# A nanobody against an SKP1 component POZ domain protein

The surface we looked at was a mostly helical patch, with adjoining loops, on an SKP1 component POZ domain-containing protein from Pleistophoridae. The binder covering it was a nanobody.

Target sequence: MQLDVMTTDKRLYTIPEKMVNDCILFRDIVNMTDQCSPINILMHSSVLEFIMGFSEINTINLPENYDATQIVFPQAVFDFINSLDFPTLNDICTAANYLYYPALLELCCKVISKKLRDIEVVSGETANELTWISSDEDS

Starting nanobody: QVQLQESGGGLVQAGGSLRLSCKASGITSRPPLMTWYRQAPGKERELVALIASSGRPYTVDSVKGRFTISRDNVQNTVYLEMNNLKPEDTAVYYCNALLDRNNTEYWGQGTQVTVSS

The predicted pose of the binder on its target:
């Protein structure tokens, strides 16, 4: 089943079958209707093209009841996403959530978590004197 | 049983070109995801480019426009065309193959690229 989409910058794309199956949003649209007109999606073409590229390299299929703590991504797949700067990563993560694309969303979350923890590790190396304060950062 | 052998490294002047090859043996199914990494002295290994089973390539921003990745599925060989080389491209370049769905990755031994000014 084929699905055509139009991005916010008015570019037309045909979504590969693998990506239709991996993104619950697309899968539901294809199952409910028979096509014809492109559907508008809420992302810039650069974001969509990146996600289409990710779909081709991703080897992880997540079952509907997956346990996020048990997912292990191959190094090359992790590094692909980790090569993005924060603004781009945020855009990709937002798009993965919008598309209901679990593998990409979970990978983005793991990359963001690692980047944030690396920042905290630099701060935390002086945290012997701040250990109790760090756990109360909002106070 | 998958083994990867890089070749094509060497010494080149800044602005020059090199073509790296990664020949894979032991591939028994669909072509793997192939990735080039590099590691400069004292630095962490970093991703440079990858090419999906479909032939869809990706290069990181720092080398975009200068490096091109391609593959020959008949010979199970992946190439990295490196143009307009700069001294900061000096590193050991490693080939990585990701086979099948159980996250199995294989690494080559690396090939040295040295770019002189």
């Amino acid at each position: 089943m084929q699905l055509d989409v139009m991005t916010t910058d008015k570019r037309l794309y045909t979504i590969p079958e693998k990506m239709v199956n991996d993104c619950i949003l697309f899968r539901d649209i294809v199952n409910m209707t028979d096509q014809c007109s492109p559907i508008n999606i809420l992302m810039h073409s650069s974001v969509l093209e990146f996600i289409m590229g990710f779909s081709e390299i991703n080897t992880i299929n997540l079952p509907e009841n997956y346990d996020a703590t048990q997912i292990v991504f191959p190094q090359a797949v992790f590094d692909f996403i980790n090569s993005l700067d924060f603004p781009t990563l945020n855009d990709i993560c937002t798009a993965a959530n919008y598309l209901y694309y679990p593998a990409l969303l979970e990978l983005c979350c793991k990359v963001i978590s690692k980047k944030l923890r690396d920042i905290e590790v630099v701060s935390g190396e002086t945290a012997n004197e701040l250990t109790w304060i760090s756990s109360d950062e909002d106070s | 049983q998958v083994q990867l052998q890089e070749s094509g490294g060497g010494l080149v002047q800044a602005g020059g070109s090199l073509r790296l090859s990664c020949k894979a043996s032991g591939i028994t199914s669909r072509p793997p995801l192939m990735t080039w990494y590099r590691q400069a002295p004292g630095k962490e290994r970093e991703l440079v480019a990858l090419i999906a089973s479909s032939g869809r390539p990706y290069t990181v921003d720092s080398v975009k426009g200068r490096f091109t990745i391609s593959r020959d599925n008949v010979q199970n060989t992946v190439y990295l065309e490196m143009n307009n080389l700069k001294p900061e491209d000096t590193a050991v370049y490693y080939c990585n193959a990701l086979l099948d769905r159980n996250n199995t990755e294989y690494w080559g031994q690396g090939t040295q690229v040295t770019v002189s000014s």

On the target, one helical stretch presented Glu56 and Ile57, another presented Ala76, Asp79, Phe80 and Ser83, and the loops added Thr59 and Pro74. Numbering ran sequentially along each chain, not by an antibody scheme.

Structures and outcomes alike were computed rather than measured, with each replacement judged from a predicted complex. Every round started from the running best and was compared with it.

## The edge of CDR3 and CDR1

We began with E105D. The binder's Glu105, in CDR3, lay against the target's Pro74 and Gln75 and hydrogen-bonded to the backbone of Gln75 and Ala76. Set against the starting design, the variant was predicted to bind more weakly, and it was dropped. It could not be placed on the target with confidence. Aspartate keeps the charge but is one carbon shorter, so it may have fallen short of that backbone.

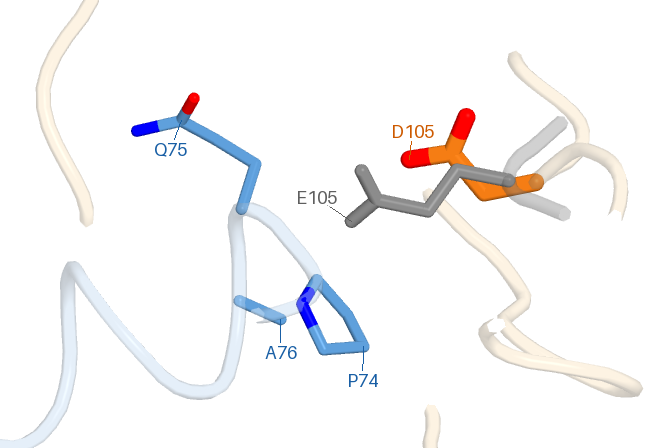
E105D near the target's Pro74, Gln75 and Ala76, with the old side chain in gray, the new one in orange and target residues in blue. In every panel, a dashed line is a polar contact in that particular model; only those that persist from model to model count as bonds in the text.

Next came P32L in CDR1, where the binder's proline had no consistent contact with the target. Introducing it raised predicted binding substantially, and this became the running best. The leucine rested on the target's Ile57, while the binder's Tyr58 added packing against Ser83 and its Arg56 lost packing against Glu56. A new hydrophobic contact was the likely benefit, though removing proline may also have relaxed the loop.

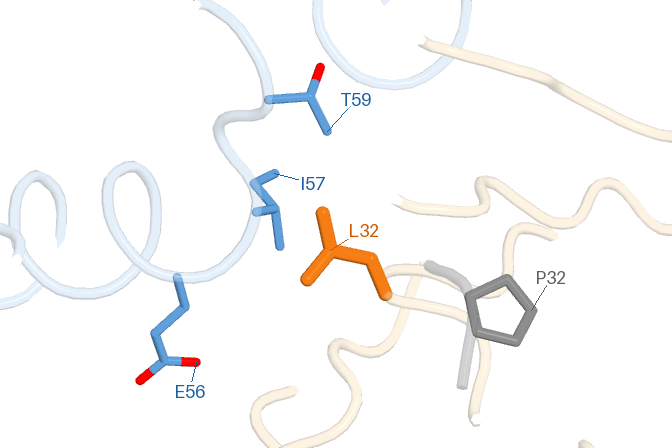
P32L with the target's Glu56, Ile57 and Thr59.

## Around the target's Phe80 and Ile57

Round three was Y58W, in CDR2. The binder's Tyr58 sat against the target's Phe80 and Ser83 and hydrogen-bonded to the serine. The replacement made for an essentially unchanged binder in the prediction, so tyrosine stayed. Tryptophan touched both residues without the hydrogen bond, suggesting that the ring mattered more than the hydroxyl.

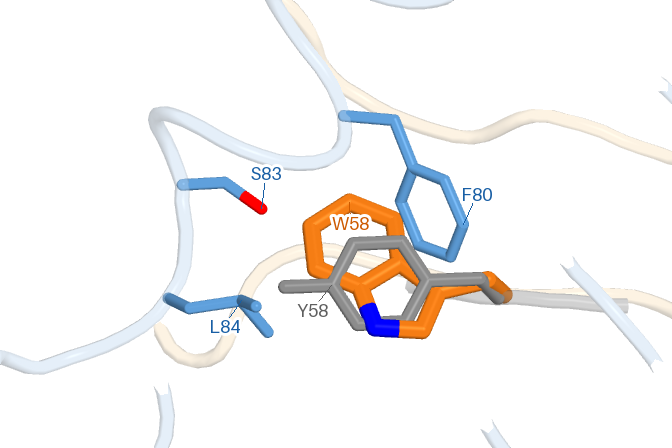
Y58W with the target's Phe80, Ser83 and Leu84.

Then came L33Y, at a CDR1 leucine that touched the target's Ile57. Carrying it, the binder was expected to bind far worse than the running best. Tyrosine kept Ile57 and reached Ala76 and Val77, but other contacts shifted. The binder's Leu50 moved from Phe80 to Ile57, its Tyr58 traded packing on Ser83 for Phe50, and its Glu105 lost Pro74. The ring was probably too bulky to let its neighbors settle.

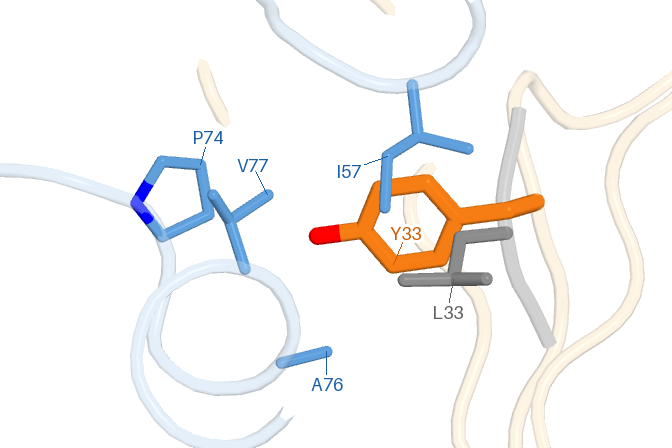
L33Y with the target's Ile57, Pro74, Ala76 and Val77.

## Along CDR3

T104V changed a binder threonine that had no lasting contact with the target. The variant and the running best were predicted to bind about equally, and threonine was kept. Valine, similar in shape, also stayed clear of the target.

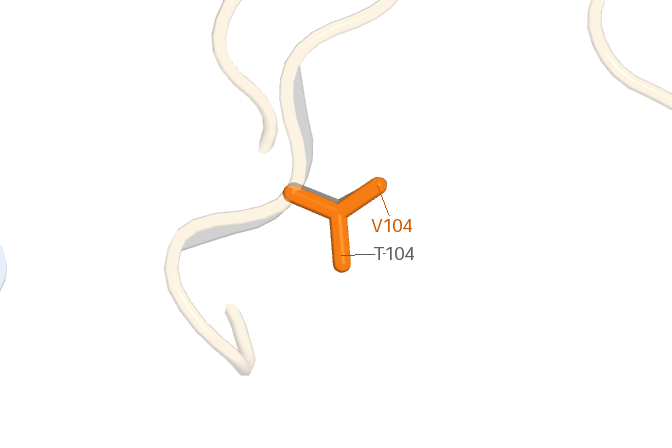
T104V, with no target residue close enough to be drawn.

Next door we had N103Y. The binder's Asn103 hydrogen-bonded to the target's Thr59 and leaned on Pro74. This replacement lowered predicted binding sharply. Yet tyrosine touched Thr59, Ile60 and Pro74 and bonded to the backbone of Val72, while the binder's Tyr37 gained a bond to the backbone of Ala76. Losing the Thr59 hydrogen bond may have mattered, but the contacts did not explain so large a drop.

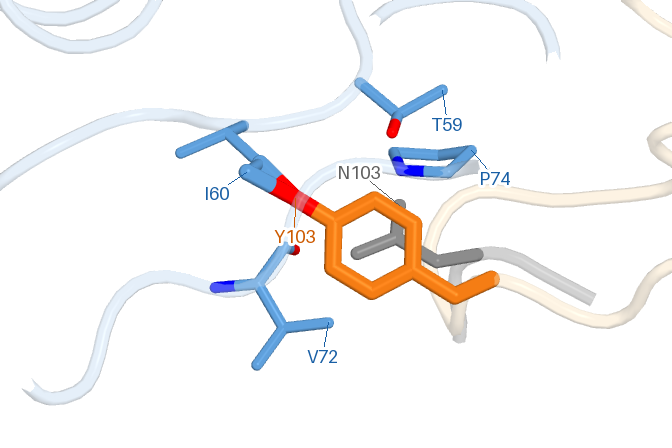
N103Y with the target's Thr59, Ile60, Val72 and Pro74.

L99P replaced a binder leucine that only grazed the target's Thr59. It made for a worse binder in the model. Proline had no regular contact with the target. With so little contact to lose, the cost may have come from proline constraining the CDR3 backbone.

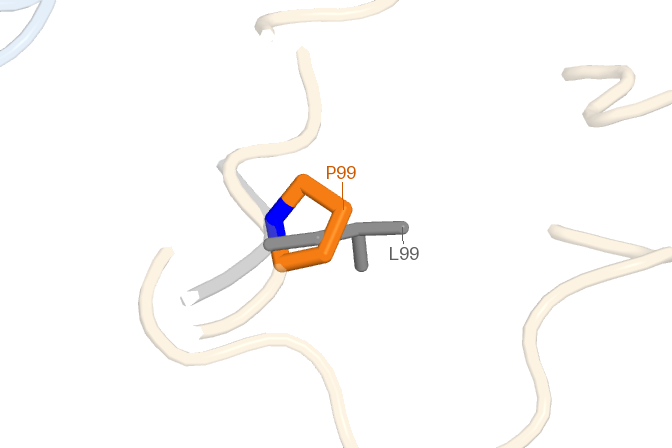
L99P, with no target residue near enough to show.

## CDR2 and the two helical stretches

Round eight was S54E, at a binder serine that hydrogen-bonded to the target's Glu56. With this replacement, the binder was predicted to bind far worse than the running best. No reliable placement emerged for it. A longer, negatively charged side chain beside a glutamate plausibly brought both crowding and repulsion.

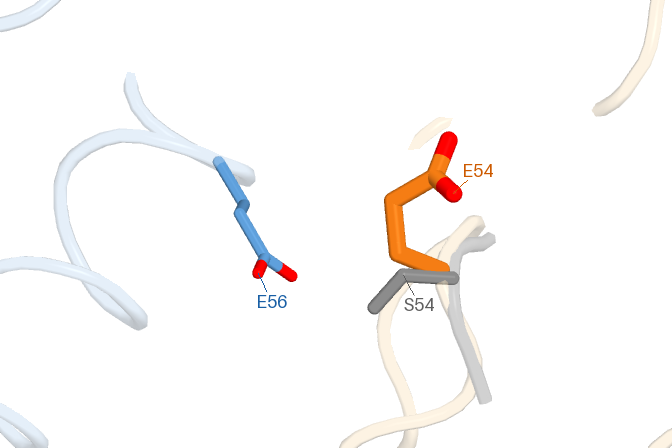
S54E with the target's Glu56, the variant laid onto the earlier design's pose.

With Y58N, we returned to the binder's tyrosine on the target's Phe80 and Ser83. Of the two designs, the variant was predicted to bind much more weakly. Asparagine retained Phe80 but lost Ser83 altogether, presumably because a small amide could not cover what the ring had covered.

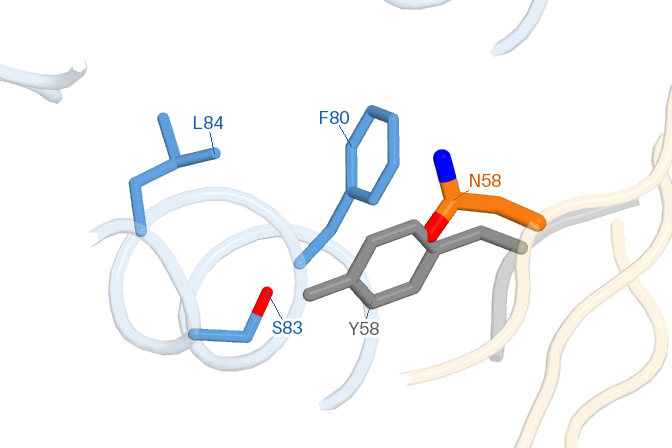
Y58N with the target's Phe80, Ser83 and Leu84.

S54Q again replaced the binder's serine bonded to the target's Glu56. Introducing it cut computed binding steeply. Glutamine found no stable partner, and the binder's Arg56 lost its contact with Gly53. Since glutamine is neutral, charge could not account for both results here. The position more likely needed a short hydrogen-bond donor.

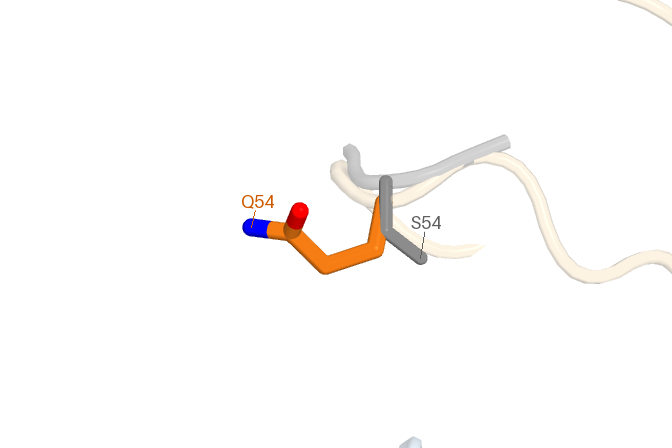
S54Q, with the old binder laid onto the new pose and no target residue close enough to be drawn.

Y58L put an aliphatic side chain in place of the binder's ring on the target's Phe80 and Ser83. The prediction was a far worse binder. Like asparagine, leucine touched only Phe80, so hydrophobicity without the ring's reach and flatness was apparently not enough.

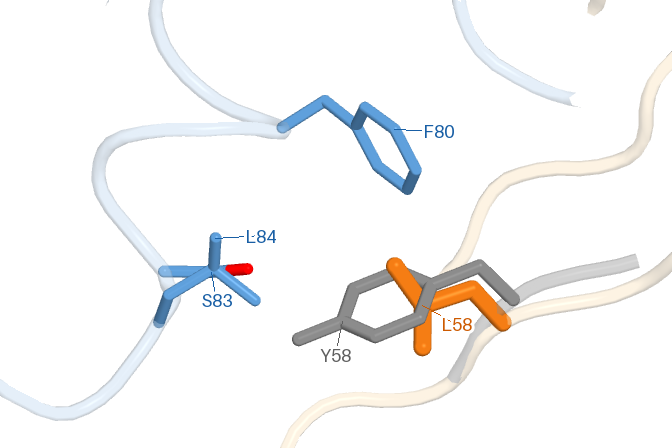
L58 in place of tyrosine (Y58L), with the target's Phe80, Ser83 and Leu84.

L50S changed another CDR2 residue, a leucine then resting on the target's Phe80. Carrying it, the binder was expected to bind worse than the running best. Serine only brushed Phe80, and probably left a poorly filled, polar spot against a hydrophobic surface.

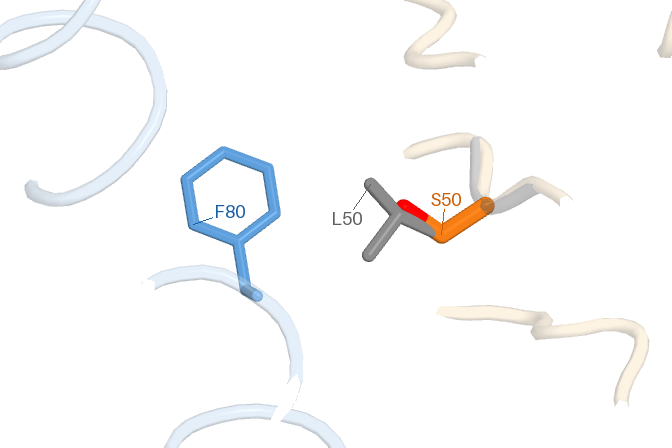
L50S with the target's Phe80, the old binder laid onto the new pose.

## The base of CDR3 and the hydrophobic patch

Round thirteen was N96R, at a binder asparagine in marginal contact with the target's Ala76. Against the running best, the variant was predicted to bind far more weakly. Its position on the target was uncertain, so the reason was too, but a long, charged side chain may not have fitted there.

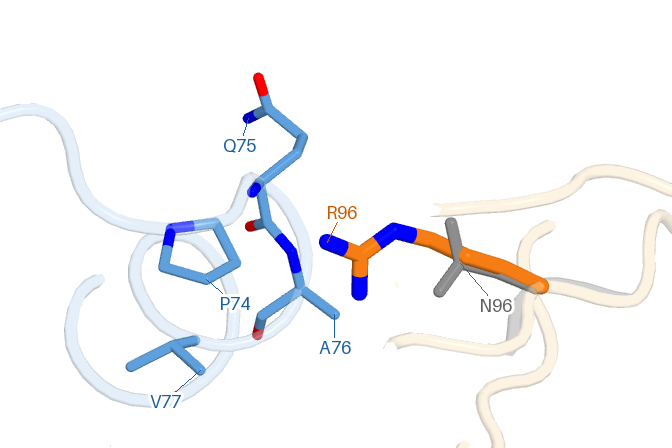
N96R with the target's Pro74, Gln75, Ala76 and Val77, the variant laid onto the earlier design's pose.

Y58F removed the hydroxyl through which the binder's tyrosine could bond to the target's Ser83, beside Phe80. This left predicted binding about where it was, and tyrosine remained. Phenylalanine touched both residues. All three aromatics had now done so and fared alike, which argued that the ring was needed and the hydrogen bond was dispensable.

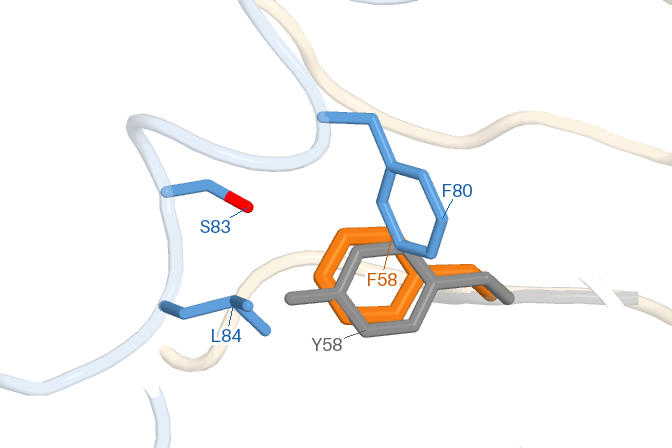
Y58F with the target's Phe80, Ser83 and Leu84.

L33A shortened the binder's leucine on the target's Ile57. It made for a better predicted binder and became the running best, joining P32L. Alanine still touched Ile57. The binder's Arg56 regained packing on Glu56 and lost Gly53, its Tyr58 gained Phe50, and its Leu50 moved from Phe80 to Ile57. Those last two shifts had also accompanied L33Y, so they could not explain the gain alone. More likely, less bulk let the surfaces settle together.

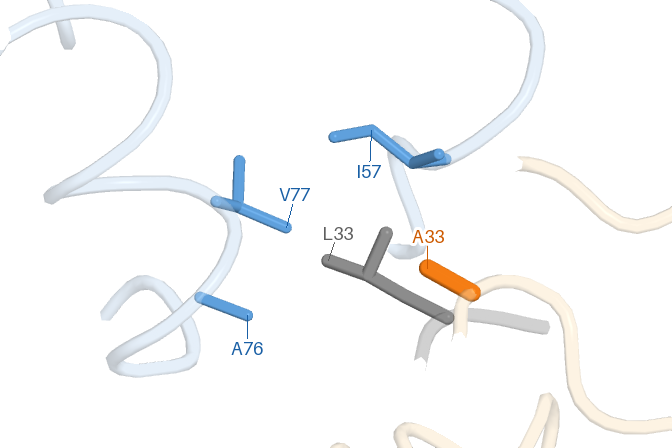
L33A with the target's Ile57, Ala76 and Val77.

On this new background we repeated T104V, with the binder's threonine still out of contact. Carrying it, the binder was predicted to bind like the running best, and it was not adopted. Valine again met nothing on the target.

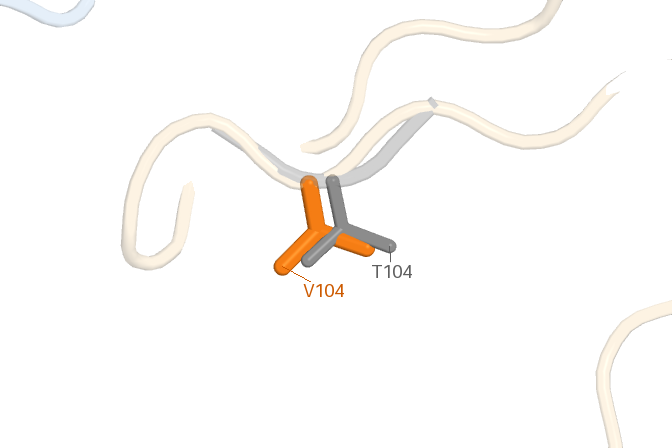
T104V on the new background, with no target residue close enough to be drawn.

Then came N96K, at the binder's asparagine that skimmed the target's Ala76. The variant was predicted to bind far more weakly than the running best. Lysine made only faint contact with Gln75 and Ala76. As with arginine, the likely trouble was a long, positive side chain with no acidic partner.

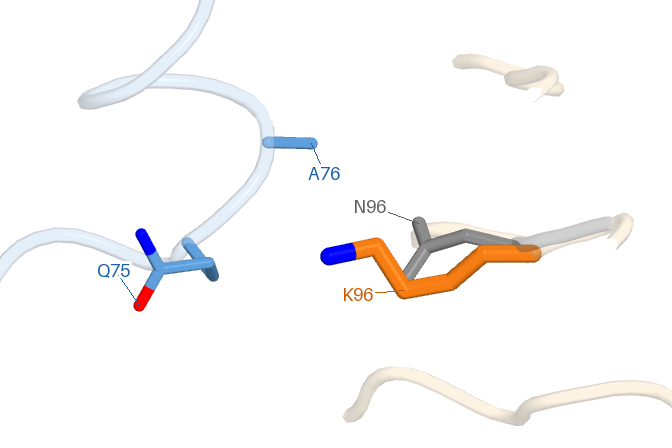
N96K with the target's Gln75 and Ala76.

## What this target wanted

The best design overall carried P32L/L33A. It had a confidently modelled interface and was predicted to bind far better than the start.

Final nanobody: QVQLQESGGGLVQAGGSLRLSCKASGITSRPLAMTWYRQAPGKERELVALIASSGRPYTVDSVKGRFTISRDNVQNTVYLEMNNLKPEDTAVYYCNALLDRNNTEYWGQGTQVTVSS

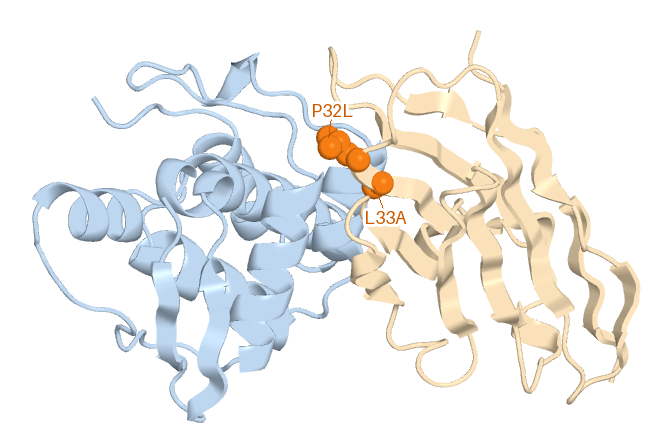
The whole final complex, with the target in pale blue, the binder in pale orange and the side chains that differ from the start as orange spheres.

Near the target's Ile57, the predictions favored leucine at binder position 32, a small residue at 33 and leucine over serine at 50. Leu32 had no consistent contact in the final model, however, so its benefit may have lain partly in loop shape. Over the target's Phe80 and Ser83, they favored an aromatic ring at binder position 58. For polar contacts, they favored Ser54 toward the target's Glu56, Asn103 toward Thr59, and the full length of Glu105 toward the backbone of Gln75 and Ala76.

The binder's Arg56 also formed a salt bridge with Glu56, and its Tyr37 and Leu47 met Asp79, but these were never varied. Nor was its Asp61, which sat near the like-charged Asp85 of the target. Binder position 104 accepted threonine or valine.

The predictions disfavored tyrosine at binder positions 33 and 103, long side chains at 54, non-aromatic ones at 58, long positive ones at 96 and proline at 99. On this surface, they rewarded a side chain that fitted its space over one that simply touched more of the target.